# Side-chain swaps in a nanobody against a peptidylprolyl isomerase

The starting design was a nanobody (VHH) modelled against a peptidylprolyl isomerase.

Target: MGVDLETISPGDGRTFPKKGQTCVVHYTGMLQNGRKFDSSRDRNKPFKFKIGRQEVIKGWEEGVAQMSLGQRAKLTCSPDVAYGATGHPGVIPPNATLIFDVELIRIE

Starting nanobody: EVQLVESGGGLVQPGRSLTLSCAASGFTFSDYSMGWYRQAPGKQRELVAAIRDSITGYADSVKGRFTISRDNAKNSIYLQMNSLRPEDTALYYCAALGDNGLIIYWGQGTQVTVSS

This is the structural model for those sequences.
Amino acid sequence: MGVDLETISPGDGRTFPKKGQTCVVHYTGMLQNGRKFDSSRDRNKPFKFKIGRQEVIKGWEEGVAQMSLGQRAKLTCSPDVAYGATGHPGVIPPNATLIFDVELIRIE
Amino acid sequence: EVQLVESGGGLVQPGRSLTLSCAASGFTFSDYSMGWYRQAPGKQRELVAAIRDSITGYADSVKGRFTISRDNAKNSIYLQMNSLRPEDTALYYCAALGDNGLIIYWGQGTQVTVSS
């Protein structure tokens, strides 16, 4: 099952993150029932991470790598590419499918 | 500067017990969820145990055998591993989990080998 990517707004279609680069994103994370658990947009501060360094869950590693610069997409992460049966106690329940609205603003 | 330092790994016989420790520094320890990942050769890293405050979660493969605990005064988490099996052989990593639901910091790992 892994990660499913559905484009909301297209990117340039040619500039993709490479291992070790910093991705600058805005995101909103939701449970499958629509409940928001986090959002960089609510903080008015983009989130940065180095792709290919396991700084984020596997669903993001795989999903954001498929996004081109400027793209906004819905990432649906099954539990096996998120937190599995363990969950993220107090934040993400066990065996949760996570939905992320992610916009790839910049690659640095 | 954030540091997570694992210790307590080693070679043990099946059925025995082992306790892993992780000492944290460089951040406000009590604000983070903490977890243990493991990676066996040729496998993906697997989150096996996580803790936030007093709430814990475990992978199905370790439920009833592994117990995660946390000591905020010592900025440490522990993994008590009982009834060890050869399939528990892996490099075990301590991790700090961000409030955003994403993984933020990793330790260097400590090797656990379970064999006769």

All structures and binding effects were computed predictions, not measurements. Numbering runs sequentially along each chain rather than following an antibody scheme.

The nanobody's CDR3 loop placed L102 against target F47 and W60, and I103 against target I57, while its backbone hydrogen-bonded to target Y83 and H88. CDR2 rested on target P89, and framework residues reached target Q54, K58 and T86. Each design was built on, and compared with, the best so far, called the template. All swaps were in the nanobody.

## 1. Positions 52 and 103

Together, R52->G and I103->R were predicted to strengthen binding greatly. Isoleucine 103 had touched target I57; arginine instead lay against target F47, hydrogen-bonded to the K48 backbone and formed a salt bridge with E55. Its long, positively tipped chain plausibly suited this aromatic and acidic patch. Glycine 52 surrendered most contact with target P89, while binder L102 gained a backbone hydrogen bond with target I57. Both swaps entered the template.

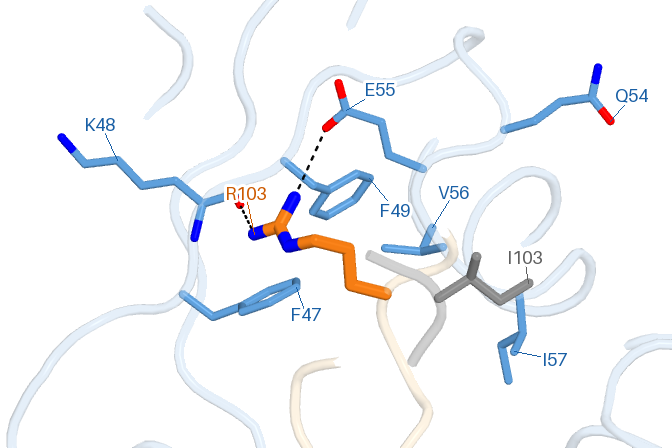
I103->R near target F47, K48 and E55, with the old side chain gray, the new one orange and target residues blue. In every panel, a dashed line is a polar contact in that particular model; the description keeps to bonds found in a majority of the models.

## 2. Positions 55 and 103

I55->R with R103->W was expected to help. Tryptophan exchanged arginine's polar bonds for broad contact with target F47, F49 and E55, while position 55 loosened its contact with target P89. Binder L97 also gained contact with target Y83, and binder G98 a hydrogen bond to target H88. Both swaps were kept, their contributions unresolved.

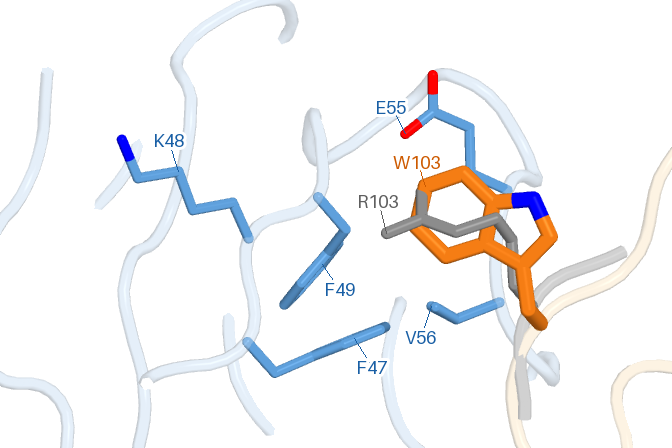
R103->W beside target F47, F49 and E55.

## 3. Positions 58 and 104

Y58->F and I104->L were predicted to weaken binding. Either ring at 58 only grazed target A85 and T86. Leucine 104 kept the backbone bond with target E55 but leaned on V56 instead of I57, suggesting that side-chain branching mattered. The template stayed.

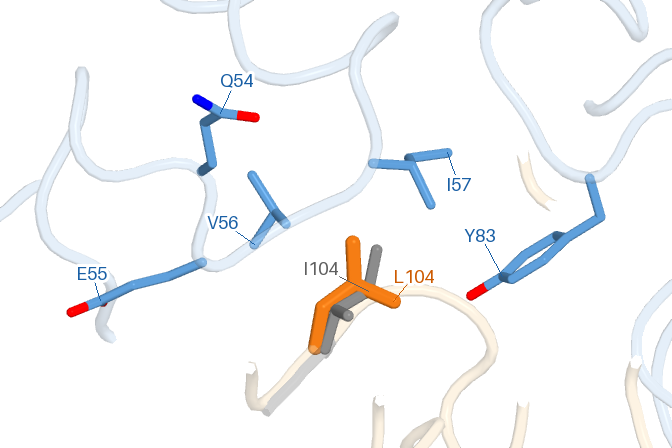
I104->L near target E55, V56 and I57.

## 4. Positions 58 and 102

Combining Y58->M with L102->W was predicted to be strongly deleterious. The nanobody could not be placed reliably. Leucine 102 had nestled among target Y27, I57, W60 and F100, a hydrophobic pocket that tryptophan may have overfilled.

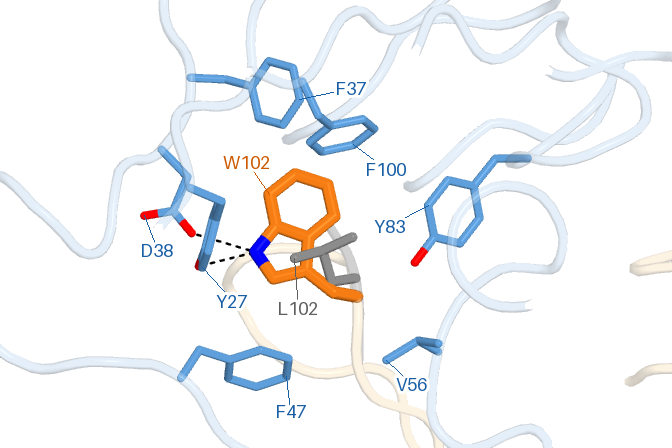
L102->W with target Y27, F47 and F100.

## 5. Positions 58 and 100

Y58->L plus N100->F was expected to reduce affinity sharply. No dependable arrangement emerged. Asparagine 100 had lain against target D38, and a bulky nonpolar ring may have suited that charged neighbour poorly, though the swap at 58 could have contributed.

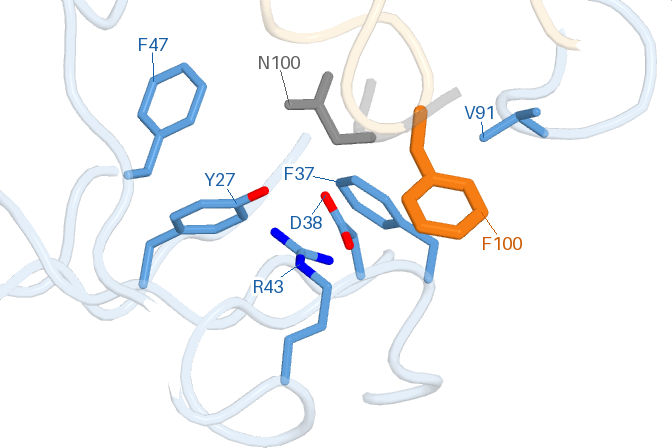
N100->F near target F37, D38 and R43.

## 6. Positions 103 and 104

The pair W103->M and I104->R was expected to hurt substantially. Methionine retained contact with target F47 and E55 but lost F49. Arginine 104 kept isoleucine's contacts and added a hydrogen bond to the target V56 backbone. Lost aromatic contact, or a charge beside hydrophobic target I57, may have outweighed that addition.

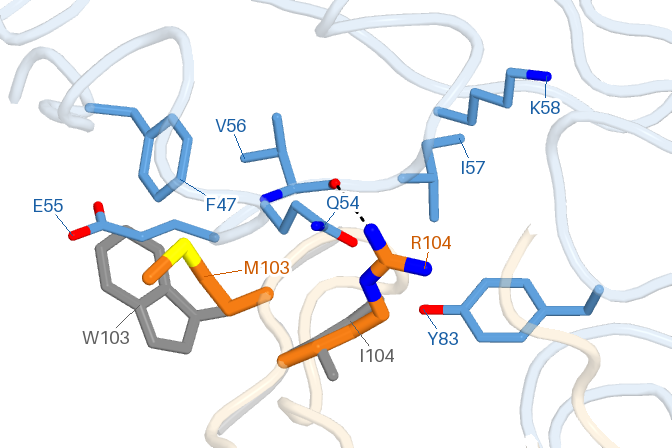
W103->M and I104->R beside target F47, E55, V56 and I57.

## 7. Positions 57 and 101

With G57->E and G101->T, binding was predicted to weaken greatly. The complex's geometry was uncertain. Glycine 57 had skimmed target T86 and P89, and the glycine 101 backbone had bonded to target Y83. Either site may have needed glycine's small size or backbone freedom.

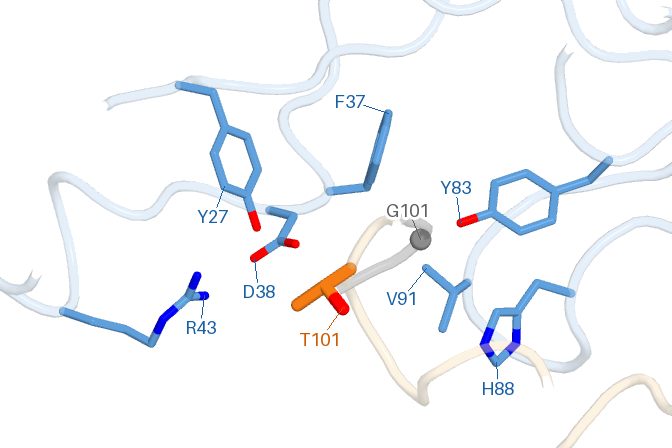
G101->T near target F37, Y83 and H88.

## 8. Positions 100 and 101

N100->D and G101->R were predicted to be highly deleterious. Residue 100 shifted from target D38 to Y27 and F47, while arginine 101 met target D38 and kept the Y83 bond. However, binder G98 and L102 lost their backbone bonds to target H88 and I57, respectively, suggesting that the loop had been unseated.

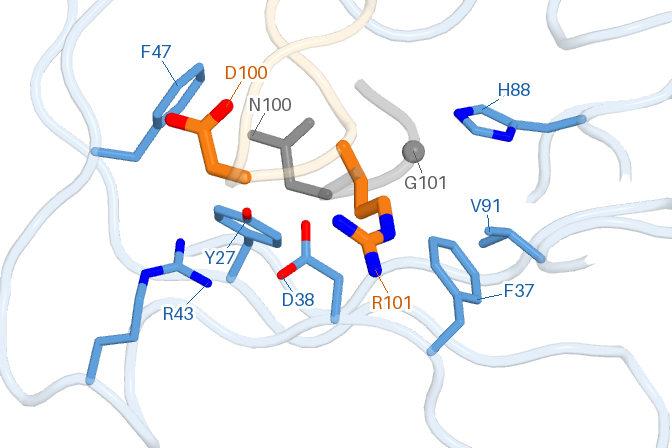
G101->R and N100->D with target Y27, D38 and F47.

## 9. Positions 50 and 97

A design carrying A50->T and L97->F was expected to have much lower affinity. Its placement was unreliable. Alanine had sat against target P89, and leucine against target Y83 and H88, where there may have been little room for larger replacements.

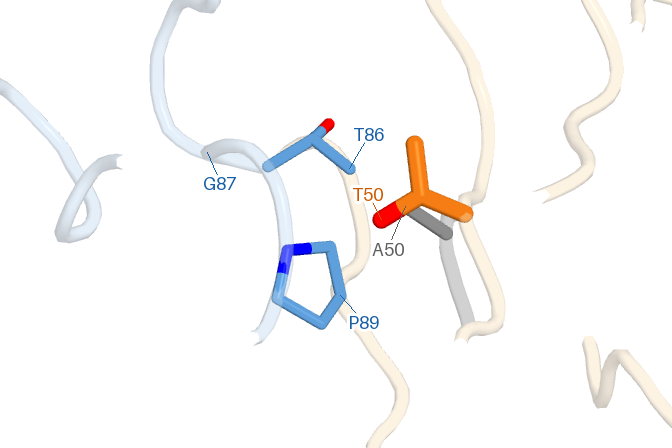
A50->T beside target T86, G87 and P89.

## 10. Positions 52 and 104

G52->F with I104->Y was expected to hurt badly. The new contacts could not be established. Glycine had scarcely reached target P89, while isoleucine had rested on target I57; an aromatic ring might have crowded either site.

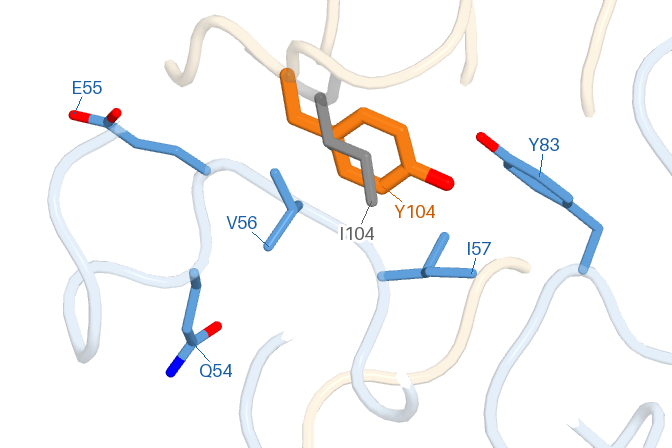
I104->Y near target E55, I57 and Y83.

## 11. Positions 58 and 104

Y58->W and I104->R were predicted to weaken binding markedly. No trustworthy complex resulted. Tyrosine 58 had been peripheral, whereas isoleucine 104 had contacted target I57. As in design 6, suspicion fell on arginine 104, although neither design isolated it.

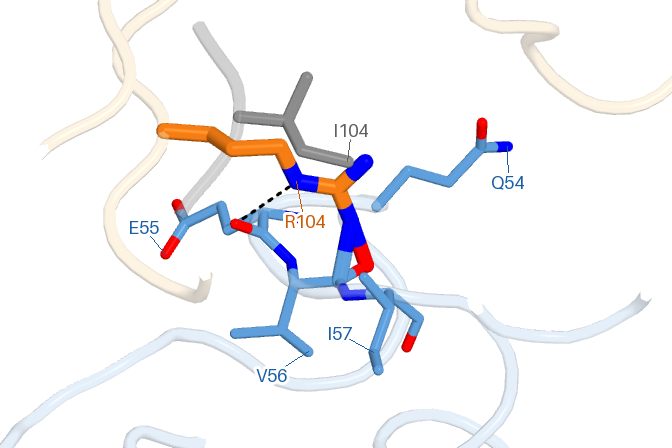
I104->R alongside target Q54, E55, V56 and I57.

## 12. Positions 33 and 102

Introducing S33->W and L102->W was expected to reduce affinity severely. The nanobody's position was again uncertain. Serine 33, in CDR1, had lightly brushed target H88 and P89. Added bulk there could have interfered, but the result also fitted the pocket crowding inferred from design 4.

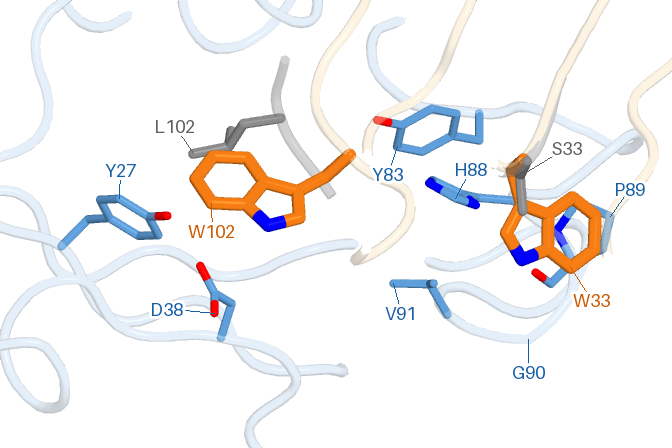
L102->W and S33->W, laid onto the earlier design's pose, near target Y27, Y83, H88 and P89.

## 13. Positions 101 and 104

G101->K plus I104->Y was predicted to be very deleterious. Lysine added contacts with target F37, D38 and V91. Tyrosine 104 met target Y83 but gave up the I57 contact and E55 backbone bond, and binder G98 lost its bond to target H88. The new contacts apparently could not replace those anchors.

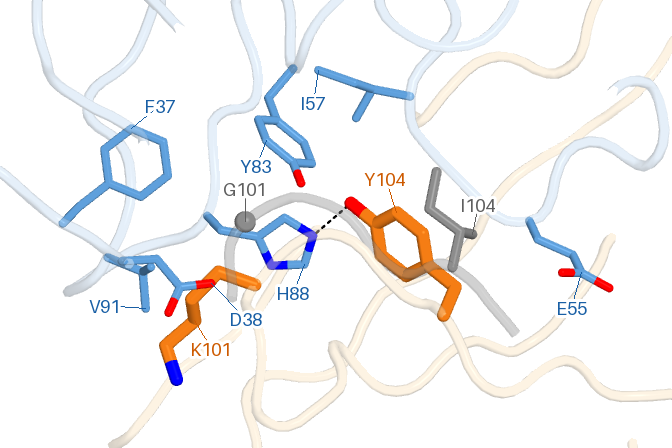
I104->Y and G101->K among target F37, D38, I57 and Y83.

## 14. Positions 100 and 103

N100->D with W103->R was expected to enhance affinity over the template, still design 2. Arginine lost tryptophan's contact with target F49 but restored the E55 salt bridge and K48 backbone bond, and binder L102 gained contact with target F47. Aspartate 100 only grazed target D38 and its neighbours, so its contacts explained little. This design became the template.

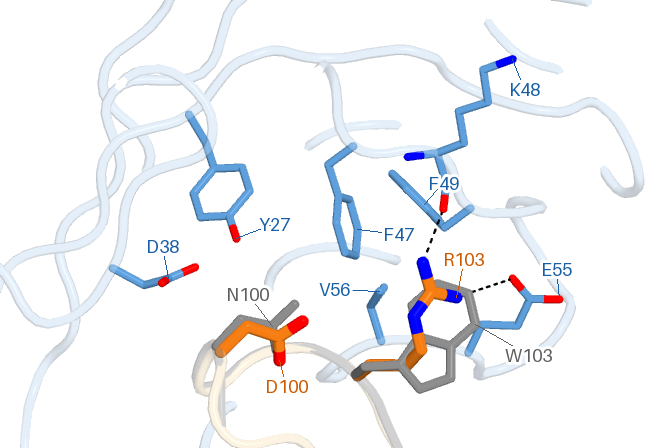
W103->R and N100->D near target D38, F47, K48 and E55.

## 15. Positions 54 and 100

S54->T and D100->N were predicted to weaken binding greatly. Neither residue at 54 touched the target consistently. Asparagine 100 settled back against target D38, while binder S33, L97 and G98 lost interactions with target P89, Y83 and H88, respectively. Aspartate may have supported the loop's seating indirectly, though an effect from position 54 remained possible.

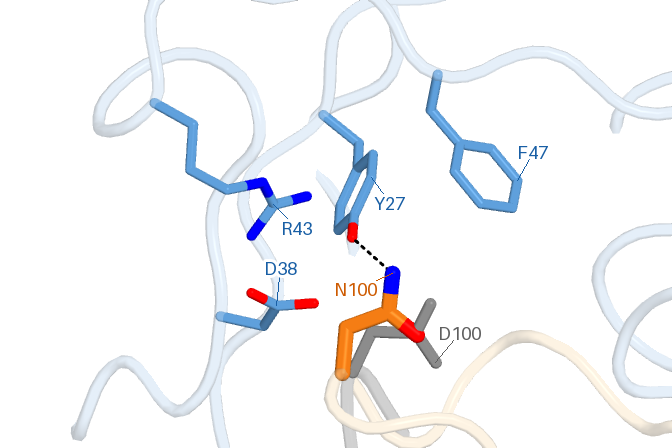
D100->N beside target Y27, D38, R43 and F47.

## 16. Positions 52 and 101

G52->Y together with G101->F was expected to hurt considerably. Tyrosine added contact with target P89 and V91, and phenylalanine with target F37, H88 and V91. Yet binder S33 and G98 lost their hydrogen bonds to target P89 and H88, suggesting that the extra bulk disturbed the fit.

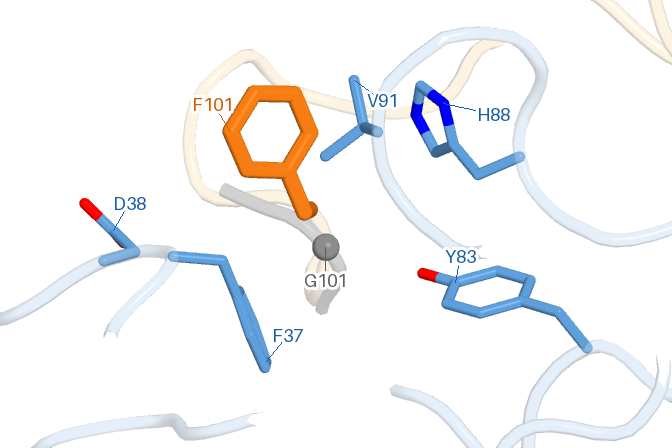
G101->F among target F37, Y83, H88 and V91.

## What the target wants from a binder

Design 14 was the best overall, predicted to bind far more strongly than the start, with a confidently modelled interface. It carried R52->G, I55->R, N100->D and I103->R.

Final nanobody: EVQLVESGGGLVQPGRSLTLSCAASGFTFSDYSMGWYRQAPGKQRELVAAIGDSRTGYADSVKGRFTISRDNAKNSIYLQMNSLRPEDTALYYCAALGDDGLRIYWGQGTQVTVSS

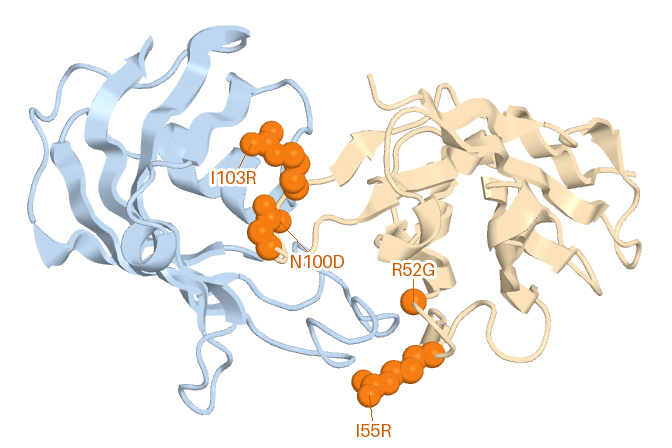
The final complex, with the target pale blue, the binder pale orange and side chains that differ from the start as orange spheres.

Because swaps came in pairs, preferences at single positions are inferences. The predictions favor a CDR3 with leucine 102 in the target's aromatic pocket and isoleucine 104 against target I57. At 103, they favor arginine spanning target F47 and E55, with tryptophan a workable alternative. Aspartate appears preferable at 100 when accompanied by glycine 101 and arginine 103.

They also favor preserving the backbone hydrogen bonds of binder G98, G101, L102 and I104, along with the support of binder S33, L47, A50 and L97 against the target loop from Y83 to P89. They disfavor replacing glycine 101, putting tryptophan at 102 or an aromatic ring at 52, and giving 104 a charged or aromatic side chain, even where new contacts appear.